# A helical minibinder against a Cellulomonas polyketide cyclase

The target is a polyketide cyclase from Cellulomonas, possibly a single domain of the protein.

Target sequence: MPTPPEYHLVTRWSLPAGPDRVWQVLADPELSWPRWWPGLTSPWSAEDCALFVLRPVRYGYALRFGLVVTEREPPRRARLAVSGDLVGTGLVSIDPAPGGSTLELDWRVRTTRPWMRRTGPVLAPVFRRAHAHAMRSGCVGLRGYLERVGAP

Starting design: QLSPKQLKERFRELVERFRELRSSGSATEDASVEFRIEVVILLKEFVWSNPNSPEFIKIKKLIREVLKERA

Computed backbone of the complex, before any changes:
């Protein structure tokens, strides 16, 4: 059976805090992500699940999706299910590194919005670039947040 | 797409099914994950169609309470 096209998007963030602290910030049910991630908001969150709206800066669209933690190995690994405008999986790993840690985000998703599916063959490079920009903004934001709220 | 009444009924059925699994001793980690996935899917449909309704505020709070103490 043929499958829809899938985007495989891998990003790594160098962070100034160890895995325990990074995990504590990212997995907090009080969800801090909108406070440090430009273009990201959340209309609802709870333990191990949340809804999000992502508006990539300088790109005129919004993605509405939910994340659910399907497996976790604190403070190092988590698997996420993605549903909504994006469908698929995310893998999060946090490994110690000099000066703190490295966070890896590995997304395997497809879009479900009709206009994105119709324009995908032409606009895929734009969507990949918007994703990369959003991830870079998230990295800068989290680095600053960790410094403000006290790292090791 | 779903009205607040339909959404409330869908949430009631979902919570009831999850309670039955817990009472029978069948509430595995996988069952808890599936419950969260169904919750997110249903909330997503409601949030985007009726974001400011008083019923939505109640539903958001209820689901947080159902999820909060099952560690």
């Amino acid at each position: 059976m043929p499958t829809p096209p899938e985007y495989h998007l891998v990003t790594r963030w160098s962070l100034p805090a160890g895995p325990d602290r990074v995990w504590q910030v990212l997995a907090d049910p009080e969800l801090s992500w909108p406070r440090w991630w430009p273009g990201l908001t959340s209309p609802w969150s709870a333990e191990d699940c949340a809804l999000f709206v992502l508006r990539p800066v300088r790109y005129g669209y919004a993605l509405r999706f939910g994340l659910v933690v399907t497996e976790r190995e604190p403070p190092r690994r988590a698997r996420l299910a993605v549903s909504g405008d994006l469908v698929g999986t995310g893998l999060v790993s946090i490994d110690p590194a000099p000066g703190g840690s490295t966070l890896e985000l590995d997304w395997r998703v497809r879009t479900t919005r009709p206009w994105m599916r119709r324009t995908g063959p032409v606009l895929a490079p734009v969507f990949r670039r918007a994703h990369a920009h959003a991830m870079r903004s998230g990295c800068v934001g989290l680095r600053g947040y960790l410094e403000r709220v006290g790292a090791p | 797409q779903l009205s607040p009444k339909q959404l409330k009924e869908r949430f009631r059925e979902l919570v009831e099914r999850f309670r039955e699994l817990r009472s029978s001793g069948s509430a595995t980690e996988d069952a808890s994950v599936e419950f969260r996935i169904e919750v997110v899917i249903l909330l997503k449909e409601f949030v985007w169609s009726n974001p400011n309704s008083p019923e939505f505020i109640k539903i958001k709070k209820l689901i947080r309470e159902v999820l909060k103490e099952r560690a």

The 71-residue minibinder meets the target with its second and third helices. Helix 2 lies across strands bearing target L51, R64, V68 and T70. Helix 3 sits against the loop around target W44, whose ring is surrounded by binder V39, L43, K60 and I63.

All structures and binding effects here are model predictions, and experiments might show otherwise. Each round is compared with the working design, the best so far. Residues belong to the binder unless marked as the target's.

## Round 1: L43→Y, V47→S, K68→L

In helix 2, L43 touches target W44, and V47 touches target P43 and L51. K68, in helix 3, has no stable contact.

Predicted binding is weaker, and the starting design stays. Y43 trades target W44 for L51, while S47 and L68 make no lasting contact. Lost nonpolar packing is a likely cost.

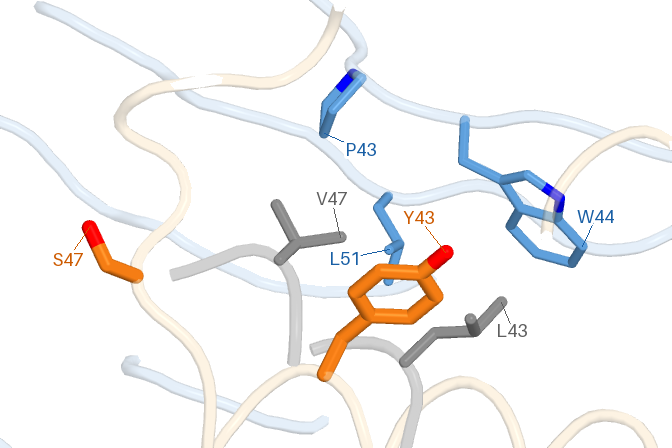
L43→Y and V47→S near target P43, W44 and L51, with old side chains gray, new ones orange and target residues blue. Throughout, dashed lines are the polar contacts of just the one model drawn; the text counts only contacts that most of the models share.

## Round 2: I41→N, K44→Y

Both sit in helix 2, where I41 grazes target S83 and K44 rests against target G84.

The pair is predicted to strengthen binding and enters the working design. N41 hydrogen-bonds to target S83. Y44 lies against target L51, R64 and G84 and hydrogen-bonds to target D85, including its backbone. These matches to a polar edge probably outweigh the loss of E29's salt bridge to target R72.

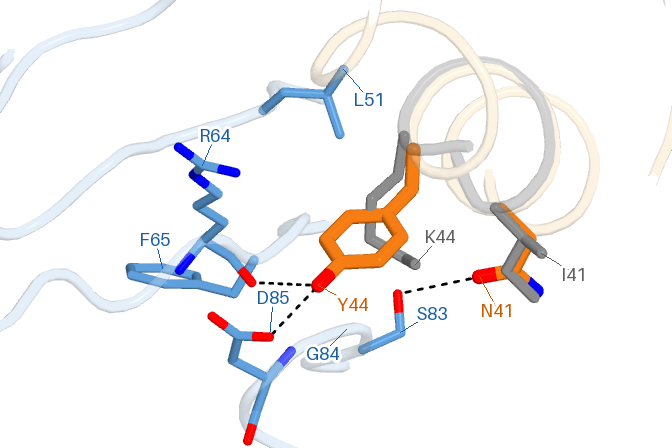
K44→Y and I41→N beside target L51, R64, S83, G84 and D85.

## Round 3: V39→T, L62→K, R64→K

V39 touches target W44, and L62 has no regular partner. R64 now forms a salt bridge with target E30 and a hydrogen bond to the target S45 backbone.

Predicted binding is essentially unchanged, and the substitutions are not kept. T39 and K64 reproduce the old contacts, as suits conservative replacements, and K62 adds none.

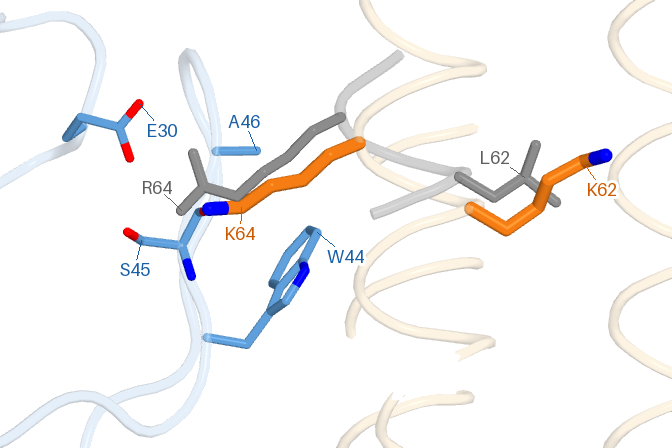
R64→K and L62→K with target E30, W44, S45 and A46.

## Round 4: R36→Q, L43→A, I63→L

R36 hydrogen-bonds to the target E47 backbone and lies along target D48, C49 and V68. L43 touches target W44 and L51, and I63 also meets target W44.

The calculation strongly disfavors the set, which is dropped. The binder cannot be placed reliably, so new contacts are unknown. Shortening two interface side chains at once may remove too much support.

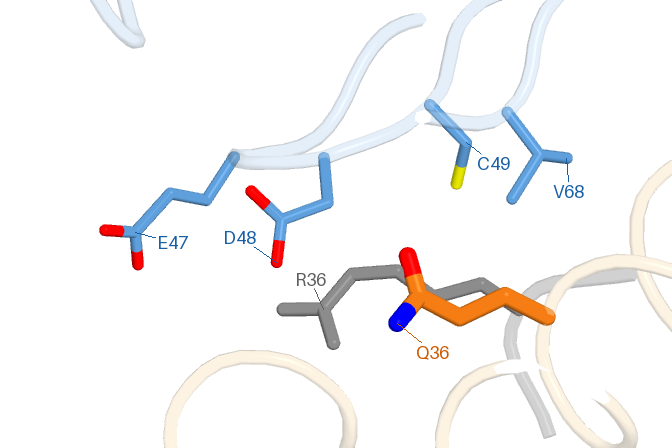
R36→Q with target E47, D48, C49 and V68.

## Round 5: R36→K, L43→A, Y44→F

R36 holds the target E47 backbone, L43 spans target W44 and L51, and Y44 hydrogen-bonds to target D85.

The modelled interaction gets weaker, so the working design stands. K36 swaps the backbone bond for a salt bridge to target D48, and A43 only brushes target L51. F44 stays in place but, lacking a hydroxyl, loses the bonds to target D85. Any of these could contribute.

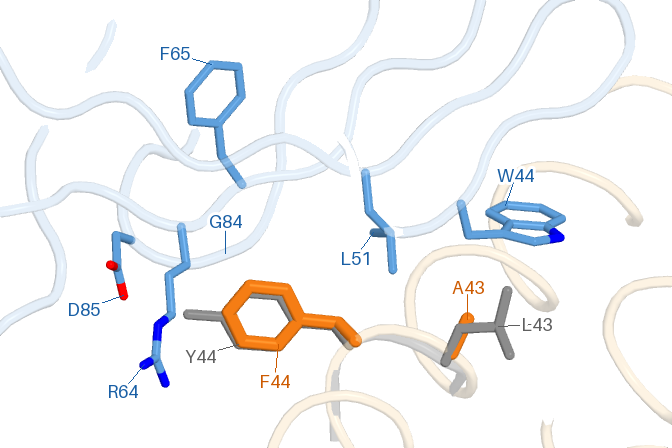
Y44→F and L43→A near target W44, L51, R64 and D85.

## Round 6: L43→F, K60→L, R64→Y

L43 and K60 both touch target W44. K60 also hydrogen-bonds to target P43 and W44 through backbone atoms, while R64 engages target E30 and S45.

Predicted binding is much weaker, and all three are discarded. F43 and L60 still reach target W44, but the hydrogen bonds and salt bridge from positions 60 and 64 vanish. Nonpolar contact seems a poor substitute along this loop.

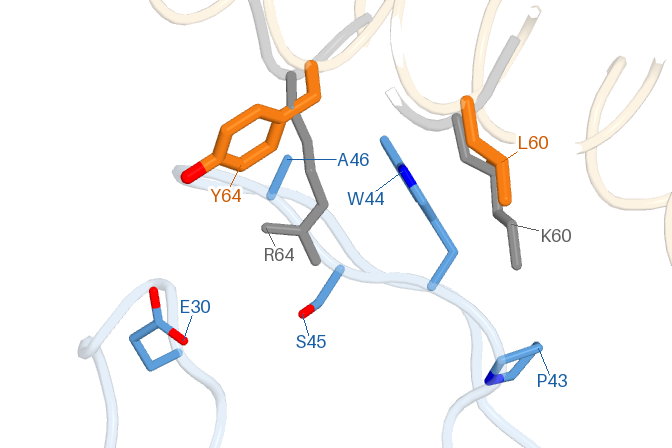
R64→Y and K60→L with target E30, P43, W44 and S45.

## Round 7: R36→K, Y44→W, L67→Y

R36 bonds to the target E47 backbone and Y44 to target D85. L67, in helix 3, skims target A46 and C49.

The combination is predicted to weaken binding greatly and is set aside. The new tryptophan bonds to the target R64 backbone instead of D85, and K36 pairs with target D48. Y67 meets target W44, A46 and C49. The new contacts apparently fail to replace the original hydrogen bonds.

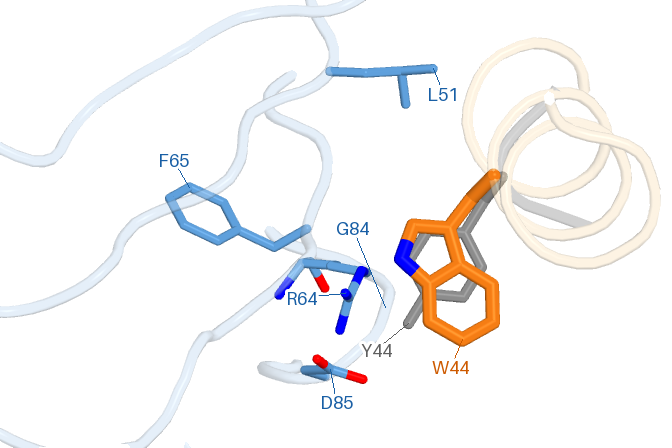
Y44→W among target L51, R64, F65, G84 and D85.

## Round 8: V33→I, V40→T, W48→V

Along helix 2, V33 touches target T70, V40 covers target G66 and V68, and W48 spreads over target P43, L51, V53 and R64.

The calculation favors this set, and all three are carried forward. I33 keeps its partner, T40 adds target L51, and V48 touches only target R64. Elsewhere, L67 reaches target W44. Removing a bulky ring may let the helices settle differently, though the contacts do not clearly explain the gain.

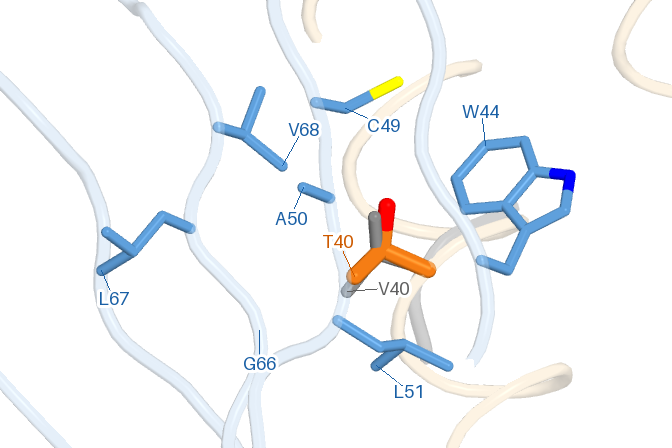
V40→T near target L51, G66 and V68.

## Round 9: S32→K, V47→F, R64→K

S32 makes no persistent contact. V47 touches target P43 and R64, while binder R64 engages target E30 and S45.

Predicted binding is stronger, and this becomes the working design. F47 adds target V53, plausibly filling space vacated by W48. K64 preserves both polar links, and K32 finds no partner. The ring is an appealing explanation, but it is not tested alone.

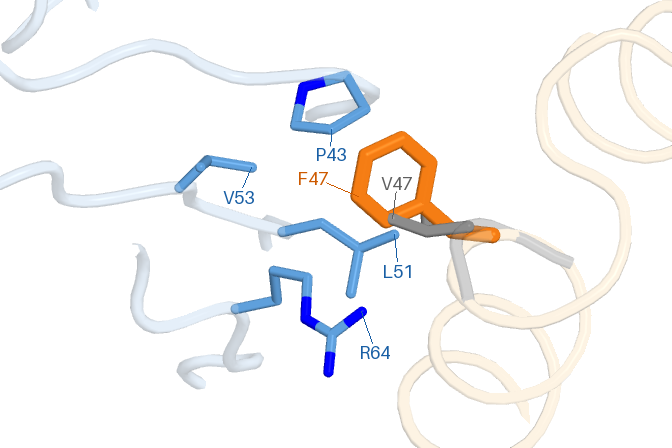
V47→F against target P43, L51, V53 and R64.

## Round 10: R36→K, K60→F, V66→A

R36 meets target E47 and C49, and K60 bonds to target P43 and W44. V66, in helix 3, has no lasting target contact.

The modelled interaction gets far weaker, and nothing is kept. K36 retains the backbone bond, but F60 lies against target W44 without hydrogen bonds, a probable cost. A66 makes no contact, so any effect it has is presumably indirect.

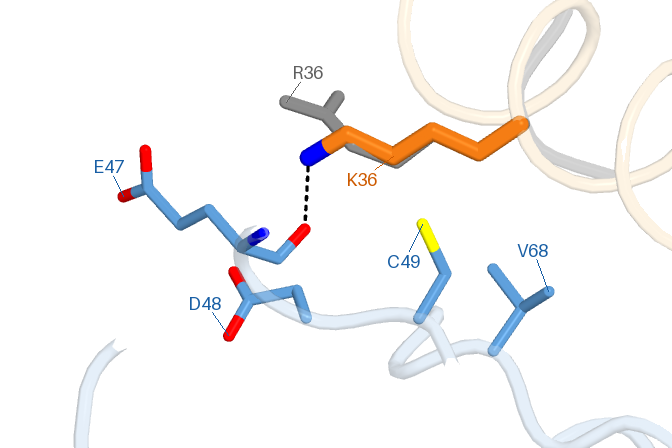
R36→K beside target E47, D48, C49 and V68.

## Round 11: R12→N, K60→F

R12, in helix 1, has no stable target partner. K60 touches and hydrogen-bonds to the target W44 loop.

The pair is disfavored by the calculation and dropped. N12 adds no contact. F60 loses the hydrogen bonds, and K64 loses its salt bridge to target E30. V39, T40 and F56 now touch target W44, but evidently do not compensate.

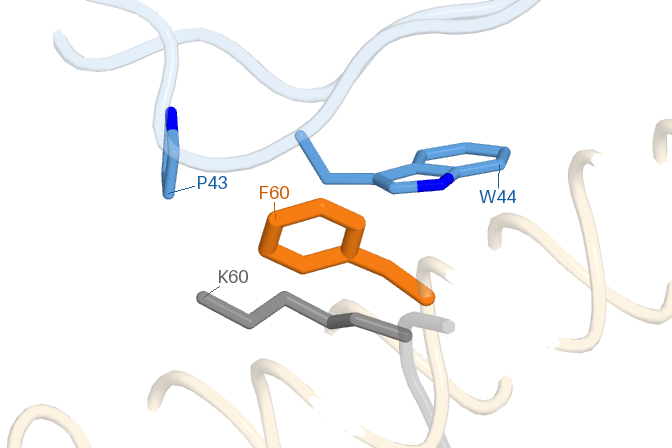
K60→F next to target P43 and W44.

## Round 12: L43→T, V48→R

L43 spans target W44 and L51, and V48 rests against target R64.

These substitutions are predicted to weaken binding and are not adopted. T43 reaches only target W44. R48 holds no contact, perhaps repelled by the like charge of target R64. Neighbors suffer too, as Y44, K60 and K64 each lose a hydrogen bond involving backbone atoms.

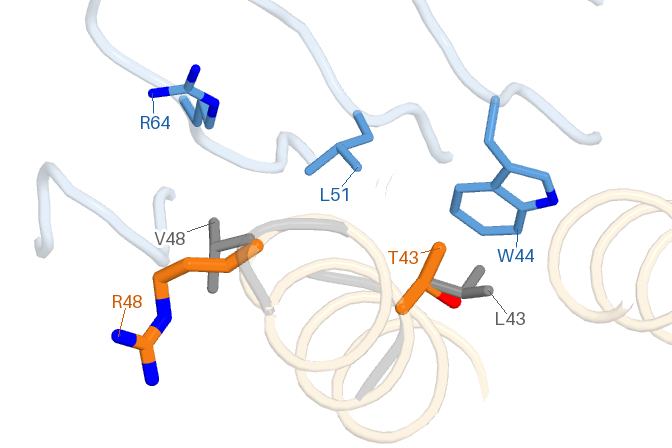
L43→T and V48→R with target W44, L51 and R64.

## Round 13: E16→D, I37→L, K60→F

E16, in helix 1, has no regular target contact. I37 touches target V68, and K60 bonds to target P43 and W44.

Predicted binding is weaker, leaving the working design unchanged. D16 makes no contact and L37 keeps target V68. F60 touches target P43, W44 and L51 and retains the backbone bond to W44. Yet the bond to target P43 and K64's salt bridge disappear, again suggesting that extra packing cannot replace polar links here.

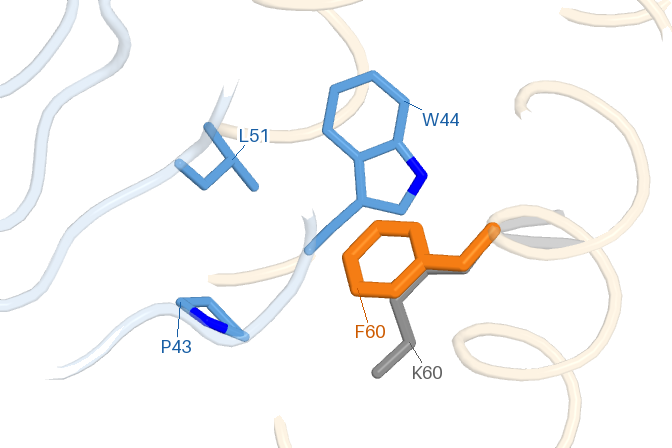
K60→F among target P43, W44 and L51.

## Round 14: R36→K, L43→N, L67→V

R36 holds the target E47 backbone. L43 and L67 both touch target W44, and L43 also meets target L51.

The calculation heavily disfavors the trio, which is discarded. K36 turns to target D48, V67 shifts to target A46 and E47, and K64 loses both polar links. N43 keeps its neighbors, but its amide probably suits their nonpolar surfaces poorly.

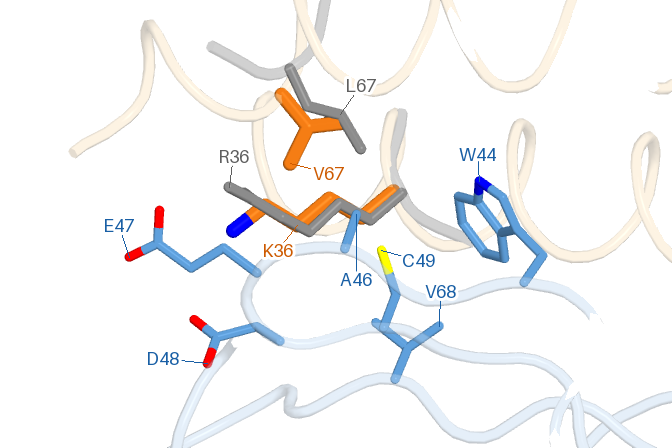
R36→K and L67→V near target W44, A46, E47, D48 and C49.

## Round 15: I33→H, R36→N, V48→D

I33 touches target T70, R36 meets target E47 and C49, and V48 lies against target R64.

Predicted binding is far weaker, so the working design stays. H33 keeps its contact, and binder D48 forms a salt bridge with target R64. However, N36 loses the backbone bond, probably for lack of reach, and K64 parts from target E30. A new charge pair does not guarantee a better interface.

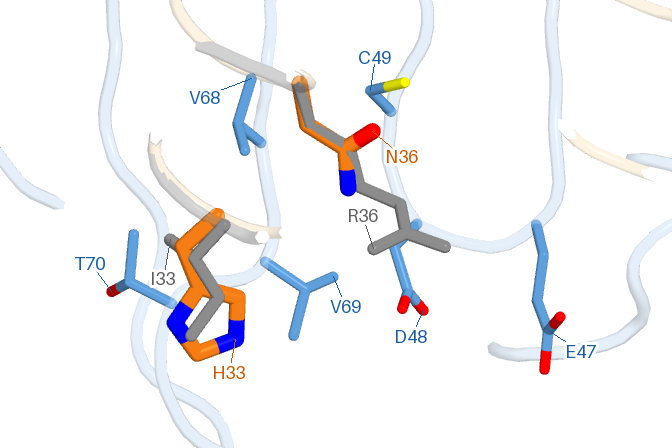
R36→N and I33→H with target E47, C49, V68 and T70.

## Round 16: R36→I, V48→E, L67→Y

R36 bonds to the target E47 backbone, V48 touches target R64, and L67 touches target W44.

The set is predicted to weaken binding sharply and is dropped. No dependable arrangement of the complex emerges, so the cause is uncertain. Isoleucine's side chain cannot donate arginine's hydrogen bond, which may be part of it.

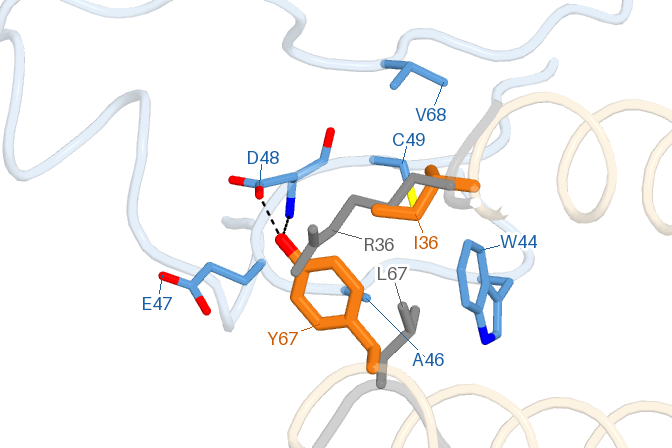
R36→I and L67→Y with target W44, E47, C49 and V68.

## Round 17: R36→K, K60→F

R36 and K60 hydrogen-bond to the target backbone at E47 and P43, respectively, and K60 also engages target W44.

The modelled interaction gets weaker, and the pair is not kept. K36 preserves its bond, but F60 loses its own, and K64 releases target S45. Round 10 differs only by V66→A and fares worse still, suggesting that V66 helps, perhaps by supporting the binder's fold.

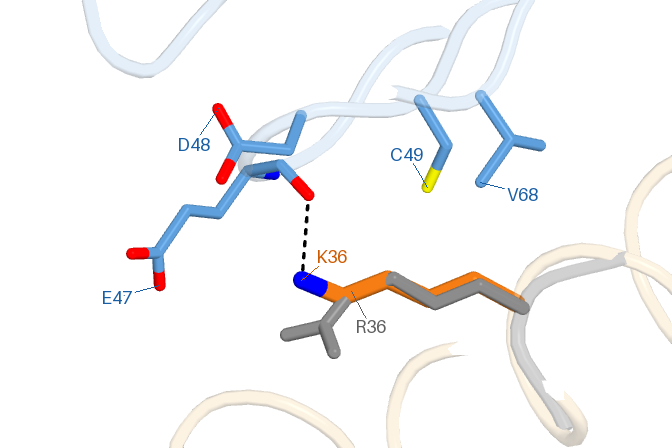
R36→K with target E47, D48, C49 and V68.

## What this target wants from a binder

The best design comes from round 9 and combines I41→N, K44→Y, V33→I, V40→T, W48→V, S32→K, V47→F and R64→K. Its interface is modelled with confidence, and its predicted binding is far stronger than the starting design's.

Final design: QLSPKQLKERFRELVERFRELRSSGSATEDAKIEFRIEVTNLLYEFFVSNPNSPEFIKIKKLIKEVLKERA

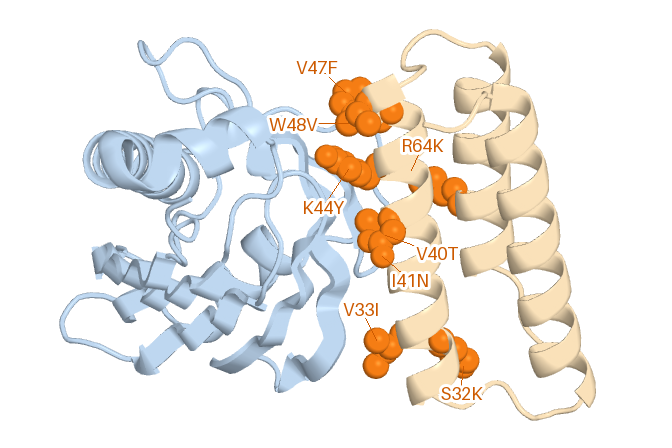
The whole final complex, with the target pale blue, the binder pale orange and side chains that differ from the start as orange spheres.

Because substitutions come in groups, most individual preferences are inferences. On helix 2, the predictions favor compact side chains, I33, I37 and T40, over target T70, V68 and G66. They favor hydrogen bonding from N41 to target S83 and from Y44 to target D85. Near target V53 and R64, they favor aromatic F47 beside a small, uncharged V48.

Around target W44, the predictions favor aliphatic L43, I63 and L67, together with long, positively charged side chains that bond to the loop's backbone. These are R36, K60 and either lysine or arginine at 64, which also pairs with target E30. V66 appears worth keeping despite having no steady target contact.

Every set that replaces R36, L43, Y44, K60 or L67, or puts a charge at binder position 48, is disfavored. Above all, the predictions argue against trading the hydrogen bonds along the target W44 loop for more hydrophobic contact.